# An antibody Fv against a Comamonadaceae transcriptional regulator

The target was a transcriptional regulator from Comamonadaceae, or possibly one domain of it, with this sequence: MEQALNPGLERAIGVAGGITAFARALKLSSHSVVQQWRINRVPAEHCPSIEGMTGVRCEELRPDVNWAVLRGAPVQEGGVAPGCGTSKEVTHG

The binder began as this antibody Fv: VH: QVQLVQSGAEVRKPGASVKVSCKASGDTFSKLFISWVRQAPGQGLEWMGGITPIFDTANYAQAFQGRVTITANESTSTAYMELSSLRSEDTAIYYCARSRPANLKDVYWGAGTLVTVSS VL: DIQMTQSPSTLSASIGDRVTITCRASEGIGDYVAWYQQKPGKAPKLLIYKASNLKSGAPSRFSGSGSGTDFTLTISSLQPDDFATYYCQQYYRFPLTFGGGTKLEIK

In silico complex, binder last:
Amino acid sequence: MEQALNPGLERAIGVAGGITAFARALKLSSHSVVQQWRINRVPAEHCPSIEGMTGVRCEELRPDVNWAVLRGAPVQEGGVAPGCGTSKEVTHG
Amino acid sequence: QVQLVQSGAEVRKPGASVKVSCKASGDTFSKLFISWVRQAPGQGLEWMGGITPIFDTANYAQAFQGRVTITANESTSTAYMELSSLRSEDTAIYYCARSRPANLKDVYWGAGTLVTVSS
Amino acid sequence: DIQMTQSPSTLSASIGDRVTITCRASEGIGDYVAWYQQKPGKAPKLLIYKASNLKSGAPSRFSGSGSGTDFTLTISSLQPDDFATYYCQQYYRFPLTFGGGTKLEIK
């Protein structure tokens, strides 16, 4: 195997049982989208969903993002971001 | 709140099959990883396999490949583990546990199901 | 498959002792190690997840450390309630695997 650009993403794909199952669970148009994430970065907007389904943390998926700041913000209004911005200890509802 | 309810104890003869159920209530079942772990009398914990319904895939330990089938029914929030071609050494307590596949922070274990295989 | 080698298999200790139990992974697994406590007739109970995170409600005398291949569970001052069997588990990738267990007995 070649050296992975994003070990967190590869781990998330592995727990899903493969790239097709992973893309389908995220309701992406095709697994080609995920192949692009392997070359580029995982979009931060998808990280909470990936964490929610796989348990792979947003910090592993996007270590360049300040997830601690995002977790400190109230997310009750109009768009709860499951996973990354919330946990049972810090959720507002 | 999460509860895991396992089916009752089973007695089987060698060569038969057994199917143990694990009903998970209180969470979105499709995203739960339901894992099966057995423990023979006086022995350690042995992971058998698991399933996350949203991925529609089951993973198995090599020792059980070909003998174990793990499935889930989302409408009843129930996972199943079926072990075939039973031997006396399959006598054990069979636990289910729920978590997310890559995150055990909130893991919760069932009480276990005793399966006895005797002639 | 990732093998988890746990040692010792049995440990005798006295109340108040500092106890250390180790697990070694056959390959690098980051910090994806959990530690469980199990008492006779009961399901395992999570103590530590992600190598060093104490499960909410677990006694603070329990701690975990390690990264890569070598991991430890430490009980800083052994209490009567701590006599049990302890298991490590890797959850880095499938198949998940447990260590062989450490039975902690009163001396």

The site comprised target Pro7, Arg11, Gly14, Val15, Ala16, Ala21, Arg24, Ala25, Gly52, Met53, Thr54 and Glu60 in helices, and Gly17, Gly55 and Val56 in loops. Binder residues are marked heavy or light, and numbering runs sequentially along each chain. All structures and outcomes were computed, and none was measured at the bench. The starting Fv, which had no reliable placement on the target, was the first running best.

1. Heavy p.Lys105Ser with light p.Tyr92Asp/p.Phe94Val scored below the starting design. The changes removed a positive charge from CDR-H3 and two aromatic rings from CDR-L3, adding an acid there. Neither design could be placed with confidence, so no contact explained the loss.

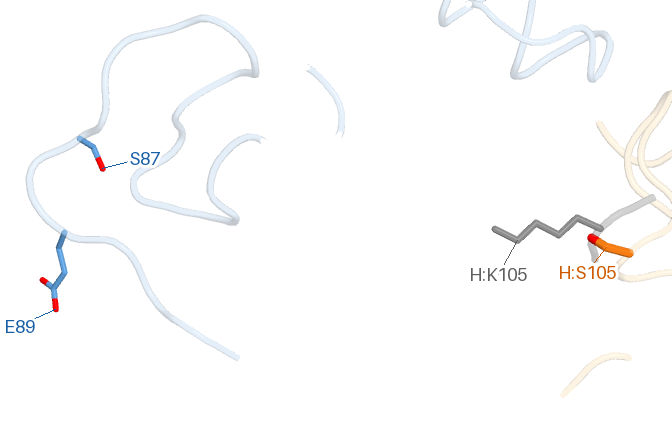
Heavy p.Lys105Ser is shown with target Ser87 and Glu89, with the old side chain gray, the new one orange and target residues blue. The close-ups each come from a single predicted structure, whose polar contacts are dashed; only those that persist from model to model count as bonds in the text.

2. Heavy p.Ile54Glu/p.Arg100Gly/p.Pro101Leu gave a predicted loss, and the start remained the running best. CDR-H2 acquired a negative charge, while CDR-H3 lost a positive one and probably became more flexible. The binding geometry was still uncertain, leaving the cause open.

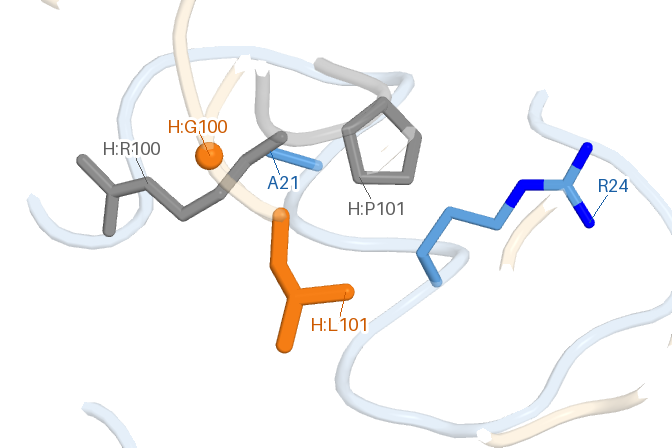
An overlay shows heavy p.Arg100Gly/p.Pro101Leu with target Ala21 and Arg24.

3. Heavy p.Arg100Ser with light p.Tyr91Asn/p.Tyr92Asn was predicted to stabilize the complex and became the running best. The Fv now took a defined position, in which the backbone of light Asn91 hydrogen-bonded to target Arg11 and light Asn92 grazed the same residue. Heavy Ser100 made no lasting contact. Removing its bulky, charged predecessor may have let CDR-H3 settle against the target, although the three changes were not tested separately.

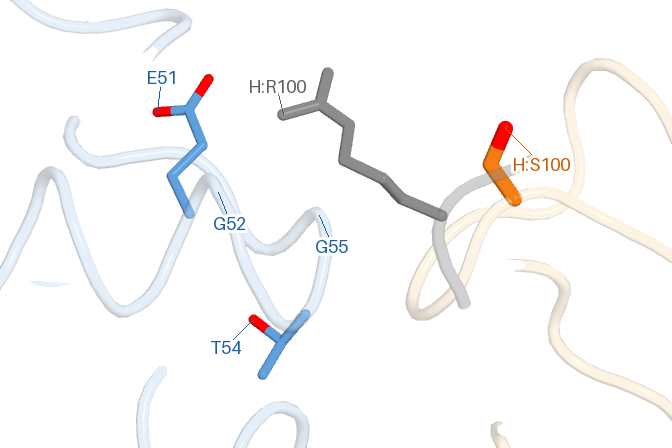
Heavy p.Arg100Ser is shown with target Glu51, Gly52, Thr54 and Gly55.

4. Heavy p.Ala102Ser with light p.Asn92Tyr/p.Phe94Val scored far below mutant 3 and was dropped. Heavy Ala102 had rested against target Gly55 and Val56 and bonded through its backbone to target Arg11, while light Phe94 had covered target Val15. The mutant had no dependable placement. Valine is hydrophobic but much shorter than phenylalanine, so it may have failed to reach target Val15.

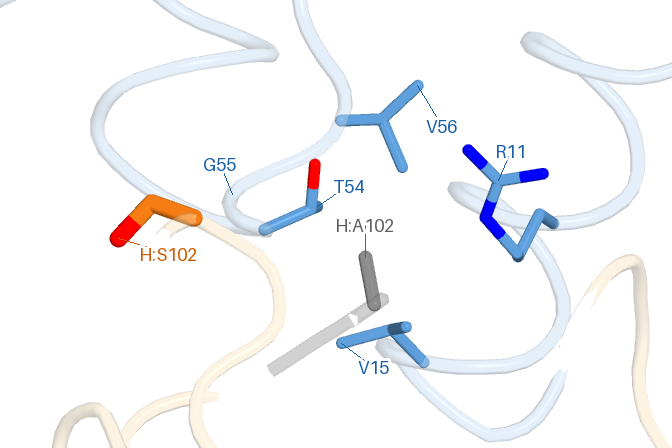
Heavy p.Ala102Ser is overlaid beside target Arg11, Val15, Thr54, Gly55 and Val56.

5. Heavy p.Phe55Met/p.Asn59His with light p.Asn92Gln brought a large predicted loss against mutant 3. Heavy Phe55, in CDR-H2, had nestled among target Val15, Ala16, Ala25, Met53 and Thr54, whereas the other two positions had made little or no contact. A flexible methionine probably filled this largely nonpolar patch less well than a rigid ring, which could explain why the Fv lost its defined position.

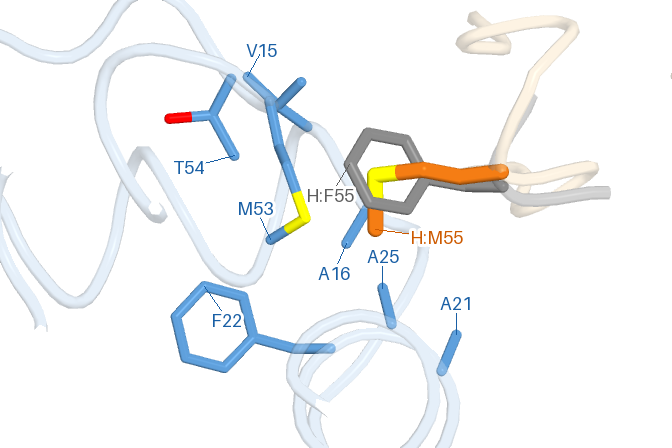
An overlay shows heavy p.Phe55Met with target Val15, Ala16, Ala25, Met53 and Thr54.

6. Heavy p.Phe55Leu with light p.Asn92Ile/p.Arg93Gly was predicted to destabilize the complex greatly, so mutant 3 stayed the running best. Light Asn92 had only brushed the target and light Arg93 had held no steady contact, which again pointed to heavy Phe55. Leucine, like methionine, came with an uncertain placement. Hydrophobicity alone seemed insufficient there, though the light changes may have contributed.

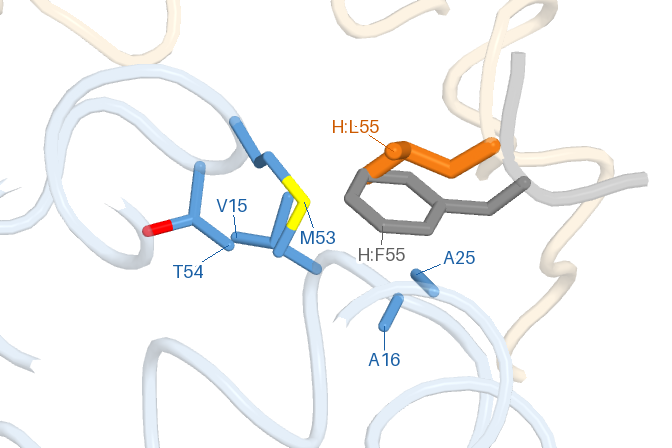
Heavy p.Phe55Leu is overlaid among target Val15, Ala16, Ala25, Met53 and Thr54.

7. Heavy p.Leu104Lys with light p.Asn91Tyr/p.Arg93Lys scored above mutant 3, and all three changes were carried forward. The restored light Tyr91 kept the hydrogen bond to target Arg11, a reminder that a backbone bond can survive a change of side chain. Heavy position 104 and light position 93 had no persistent target contact before or after, so contacts at the changed positions did not explain the gain.

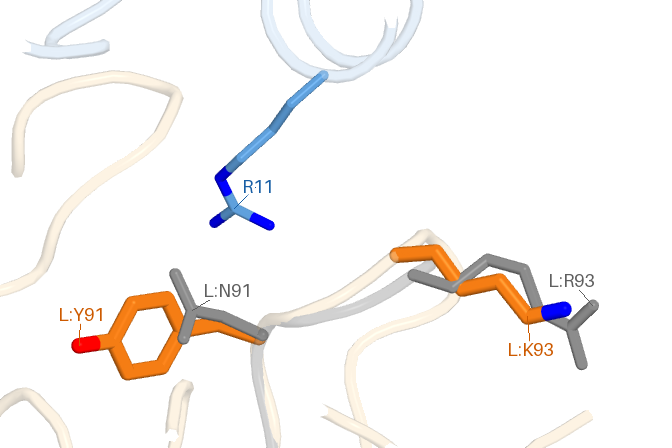
An overlay shows light p.Asn91Tyr/p.Arg93Lys with target Arg11.

8. Heavy p.Lys31Asn/p.Pro101Gly with light p.Asn92Tyr fell far below the running best, now mutant 7. Heavy Pro101 had lain against target Val15, Met53 and Thr54, heavy Lys31 had touched target Met53, and the backbone of light Asn92 had bonded to target Arg11. No clear binding geometry remained. Proline offers a nonpolar ring and restrains its loop, and glycine plausibly gave up both advantages.

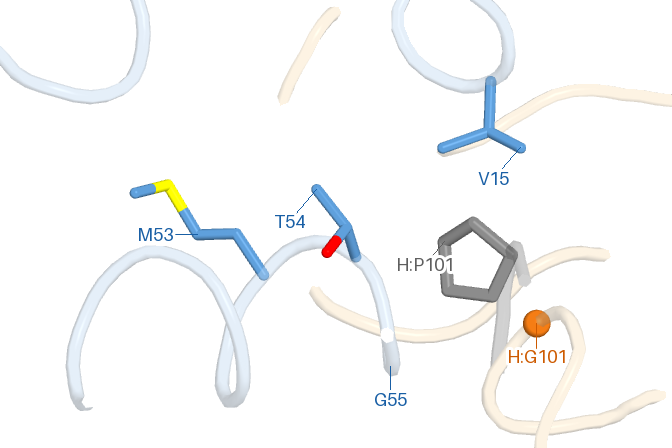
Heavy p.Pro101Gly is overlaid beside target Val15, Met53, Thr54 and Gly55.

9. For heavy p.Pro101Asn with light p.Tyr32Gly/p.Phe94Leu, the result was a large predicted loss, and mutant 7 stood. Each change removed a ring from the interface: heavy Pro101 from target Val15, Met53 and Thr54, light Tyr32 from target Arg11, and light Phe94 from target Val15. The Fv could no longer be placed reliably, and any of these losses might have been responsible.

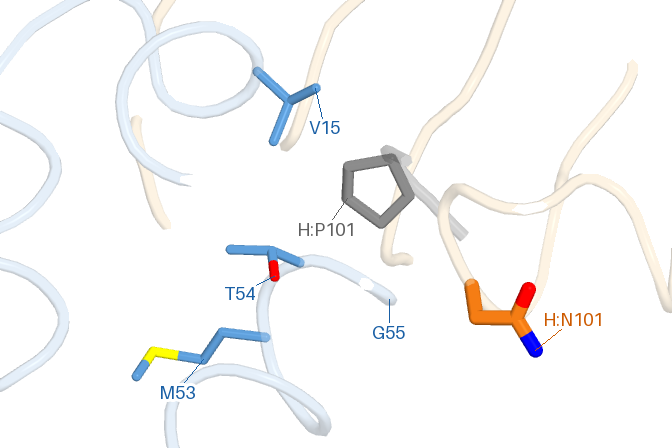
An overlay shows heavy p.Pro101Asn with target Val15, Met53, Thr54 and Gly55.

10. Heavy p.Thr57Val with light p.Tyr32Thr/p.Phe94Gly was predicted to destabilize the complex severely and was discarded. Heavy Thr57 had hydrogen-bonded to the backbone of target Ala16, which valine, similar in shape but lacking a hydroxyl, could not do. The light changes also stripped the aromatic cover from target Arg11 and Val15, another possible reason why the mutant found no settled position.

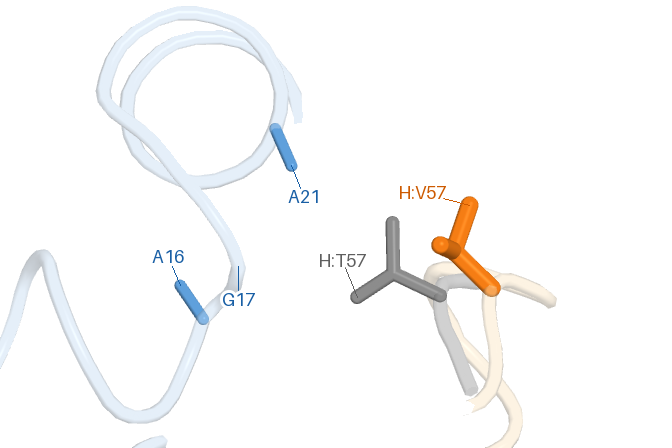
Heavy p.Thr57Val is overlaid beside target Ala16, Gly17 and Ala21.

11. Heavy p.Phe33Met/p.Thr57Ala/p.Pro101Gly scored far below mutant 7, which remained the running best. Heavy Phe33 had made no lasting target contact, but the other changes removed the hydroxyl bonded to target Ala16 and the ring lying on target Val15, Met53 and Thr54. Placement was again uncertain. The change shared with mutant 8 cast suspicion on glycine at heavy position 101.

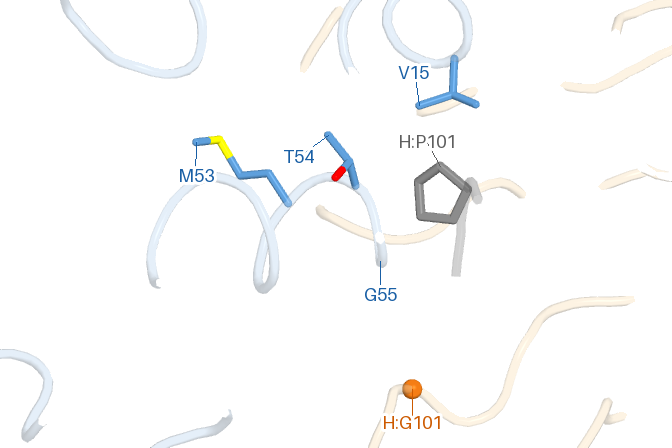
An overlay shows heavy p.Pro101Gly with target Val15, Met53, Thr54 and Gly55.

12. Heavy p.Thr57Ala/p.Ala102Ser with light p.Asn92Tyr gave a predicted gain and replaced mutant 7 as the running best. Heavy Ala57 traded the bond to target Ala16 for close packing against target Gly17. Heavy Ser102 stayed against target Gly55 and Val56 and bonded to the backbone of target Thr54 through its hydroxyl, where alanine had used its own backbone, but it gave up contact with target Arg11 and Val15. Light Tyr92 kept the backbone bond to target Arg11 and also reached target Pro7. Elsewhere, heavy Thr52 and Asn59 gained bonds to the backbones of target Val15 and Gly14, respectively, and light Phe94 met target Gly14. Heavy Lys31 left target Met53, heavy Asn103 lost its bond to target Gly55, and light Tyr91 lost its bond to target Arg11. The gain may therefore have reflected a resettling of the whole interface. Each change had appeared in a losing mutant, suggesting that companion changes or background had mattered there.

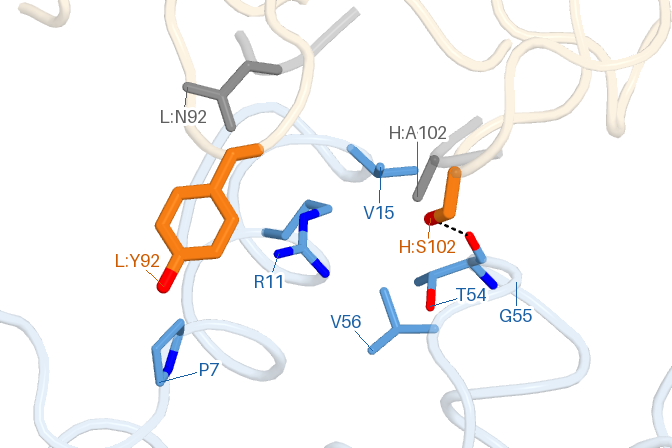
Heavy p.Ala102Ser and light p.Asn92Tyr are shown with target Pro7, Arg11, Val15, Thr54, Gly55 and Val56.

13. Heavy p.Thr52Ile/p.Asn103Ile with light p.Lys55Gln scored far below mutant 12 and was not kept. Of the replaced residues, only heavy Thr52 had held a steady contact, its hydrogen bond to the backbone of target Val15. Isoleucine put nonpolar bulk where that hydroxyl had been, a plausible reason for the loss of a defined placement.

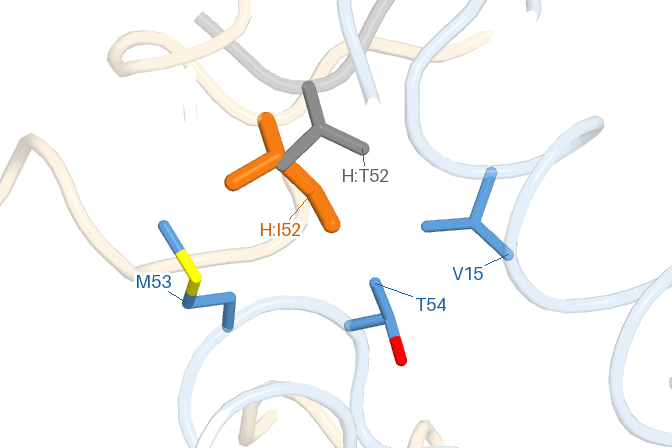
Heavy p.Thr52Ile is shown with target Val15, Met53 and Thr54.

14. Heavy p.Thr28Ser/p.Lys31Asn/p.Ser100Arg produced a large predicted loss, leaving mutant 12 in place. Heavy Lys31 had only skimmed target Gly52, and the other two residues had no persistent contact, so lost contacts hardly explained the uncertain placement. Together with mutant 3, the result suggested that arginine fitted poorly at heavy position 100, although heavy Asn31 had also appeared in the losing mutant 8.

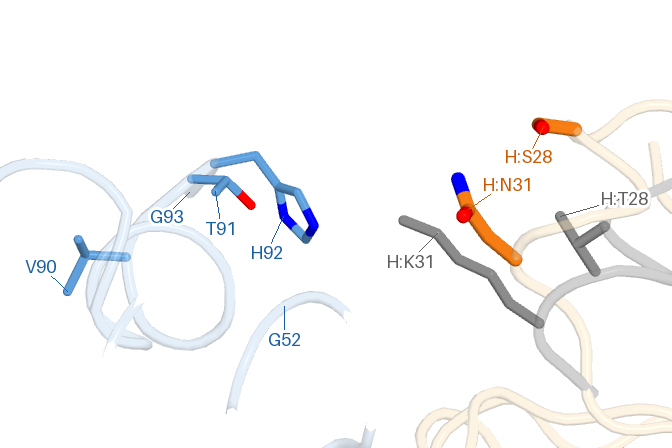
Heavy p.Thr28Ser/p.Lys31Asn is shown with target Gly52, Val90, Thr91, His92 and Gly93.

15. Heavy p.Lys31Gly/p.Ser102Ile with light p.Tyr32Phe was predicted to destabilize the complex sharply relative to mutant 12. Heavy Ser102 had bonded to the backbone of target Thr54, and light Tyr32 had leaned on target Arg11 while hydrogen-bonding to target Glu60. Both hydroxyls were now gone, and isoleucine may also have crowded the target loop at Gly55. No trustworthy geometry emerged to separate these effects.

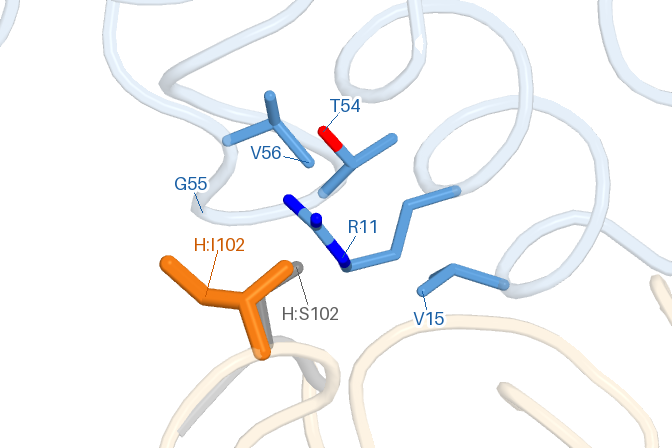
Heavy p.Ser102Ile is overlaid beside target Arg11, Val15, Thr54, Gly55 and Val56.

16. Heavy p.Ser102Thr with light p.Tyr32Lys/p.Tyr92Trp scored far below mutant 12 and had no reliable placement. Threonine kept a hydroxyl, but its extra methyl may not have fitted beside target Gly55 and Val56. Light Lys32 might have paired with target Glu60, yet it put a positive charge where a ring had lain against target Arg11. Light Trp92 may have been too large for the space by target Pro7.

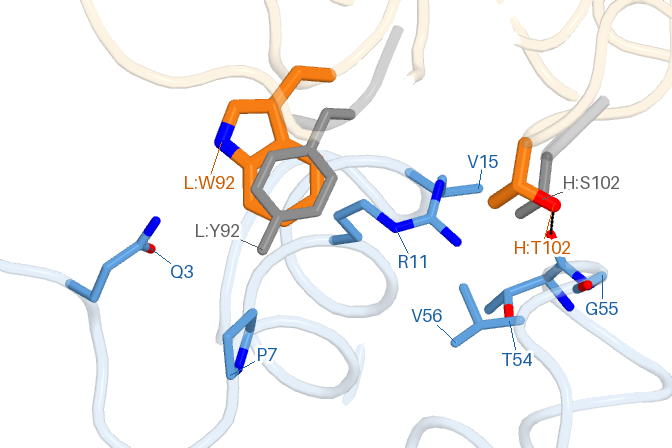
Heavy p.Ser102Thr and light p.Tyr92Trp are shown with target Pro7, Arg11, Thr54, Gly55 and Val56.

Mutant 12 was the overall best and scored far above the start, with a predicted interface of moderate confidence. It carried heavy p.Thr57Ala/p.Arg100Ser/p.Ala102Ser/p.Leu104Lys and light p.Arg93Lys, with light positions 91 and 92 back at their original tyrosines.

Its sequence was: VH: QVQLVQSGAEVRKPGASVKVSCKASGDTFSKLFISWVRQAPGQGLEWMGGITPIFDAANYAQAFQGRVTITANESTSTAYMELSSLRSEDTAIYYCARSSPSNKKDVYWGAGTLVTVSS VL: DIQMTQSPSTLSASIGDRVTITCRASEGIGDYVAWYQQKPGKAPKLLIYKASNLKSGAPSRFSGSGSGTDFTLTISSLQPDDFATYYCQQYYKFPLTFGGGTKLEIK

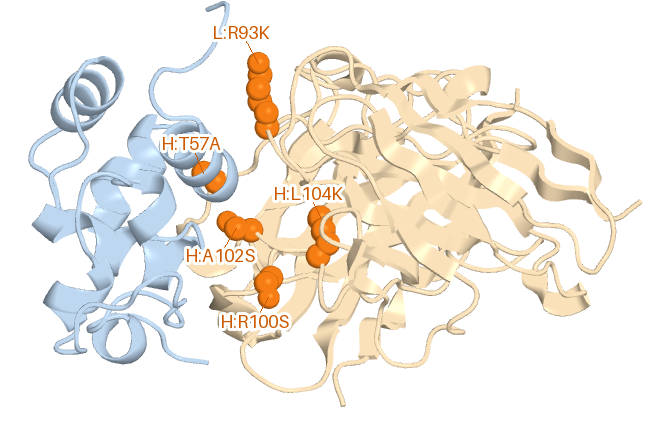
The whole final complex is shown with the target pale blue, the binder pale orange and side chains that differ from the start as orange spheres.

The predictions favored a binder that covered the nonpolar surface around target Val15 with rings: heavy Phe55, heavy Pro101 and light Phe94. Beside target Arg11 they favored tyrosines, with light Tyr32 also bonding to target Glu60 and light Tyr92 resting on target Pro7. Exposed target backbone was met by short polar side chains, namely heavy Thr52, Asn59 and Ser102, while the small heavy Ala57 sat against target Gly17. Because every change came with others, these preferences remained inferences. The predictions argued against replacing those rings, even with other hydrophobic residues, against bulkier side chains at heavy positions 52 and 102, and against arginine at heavy position 100.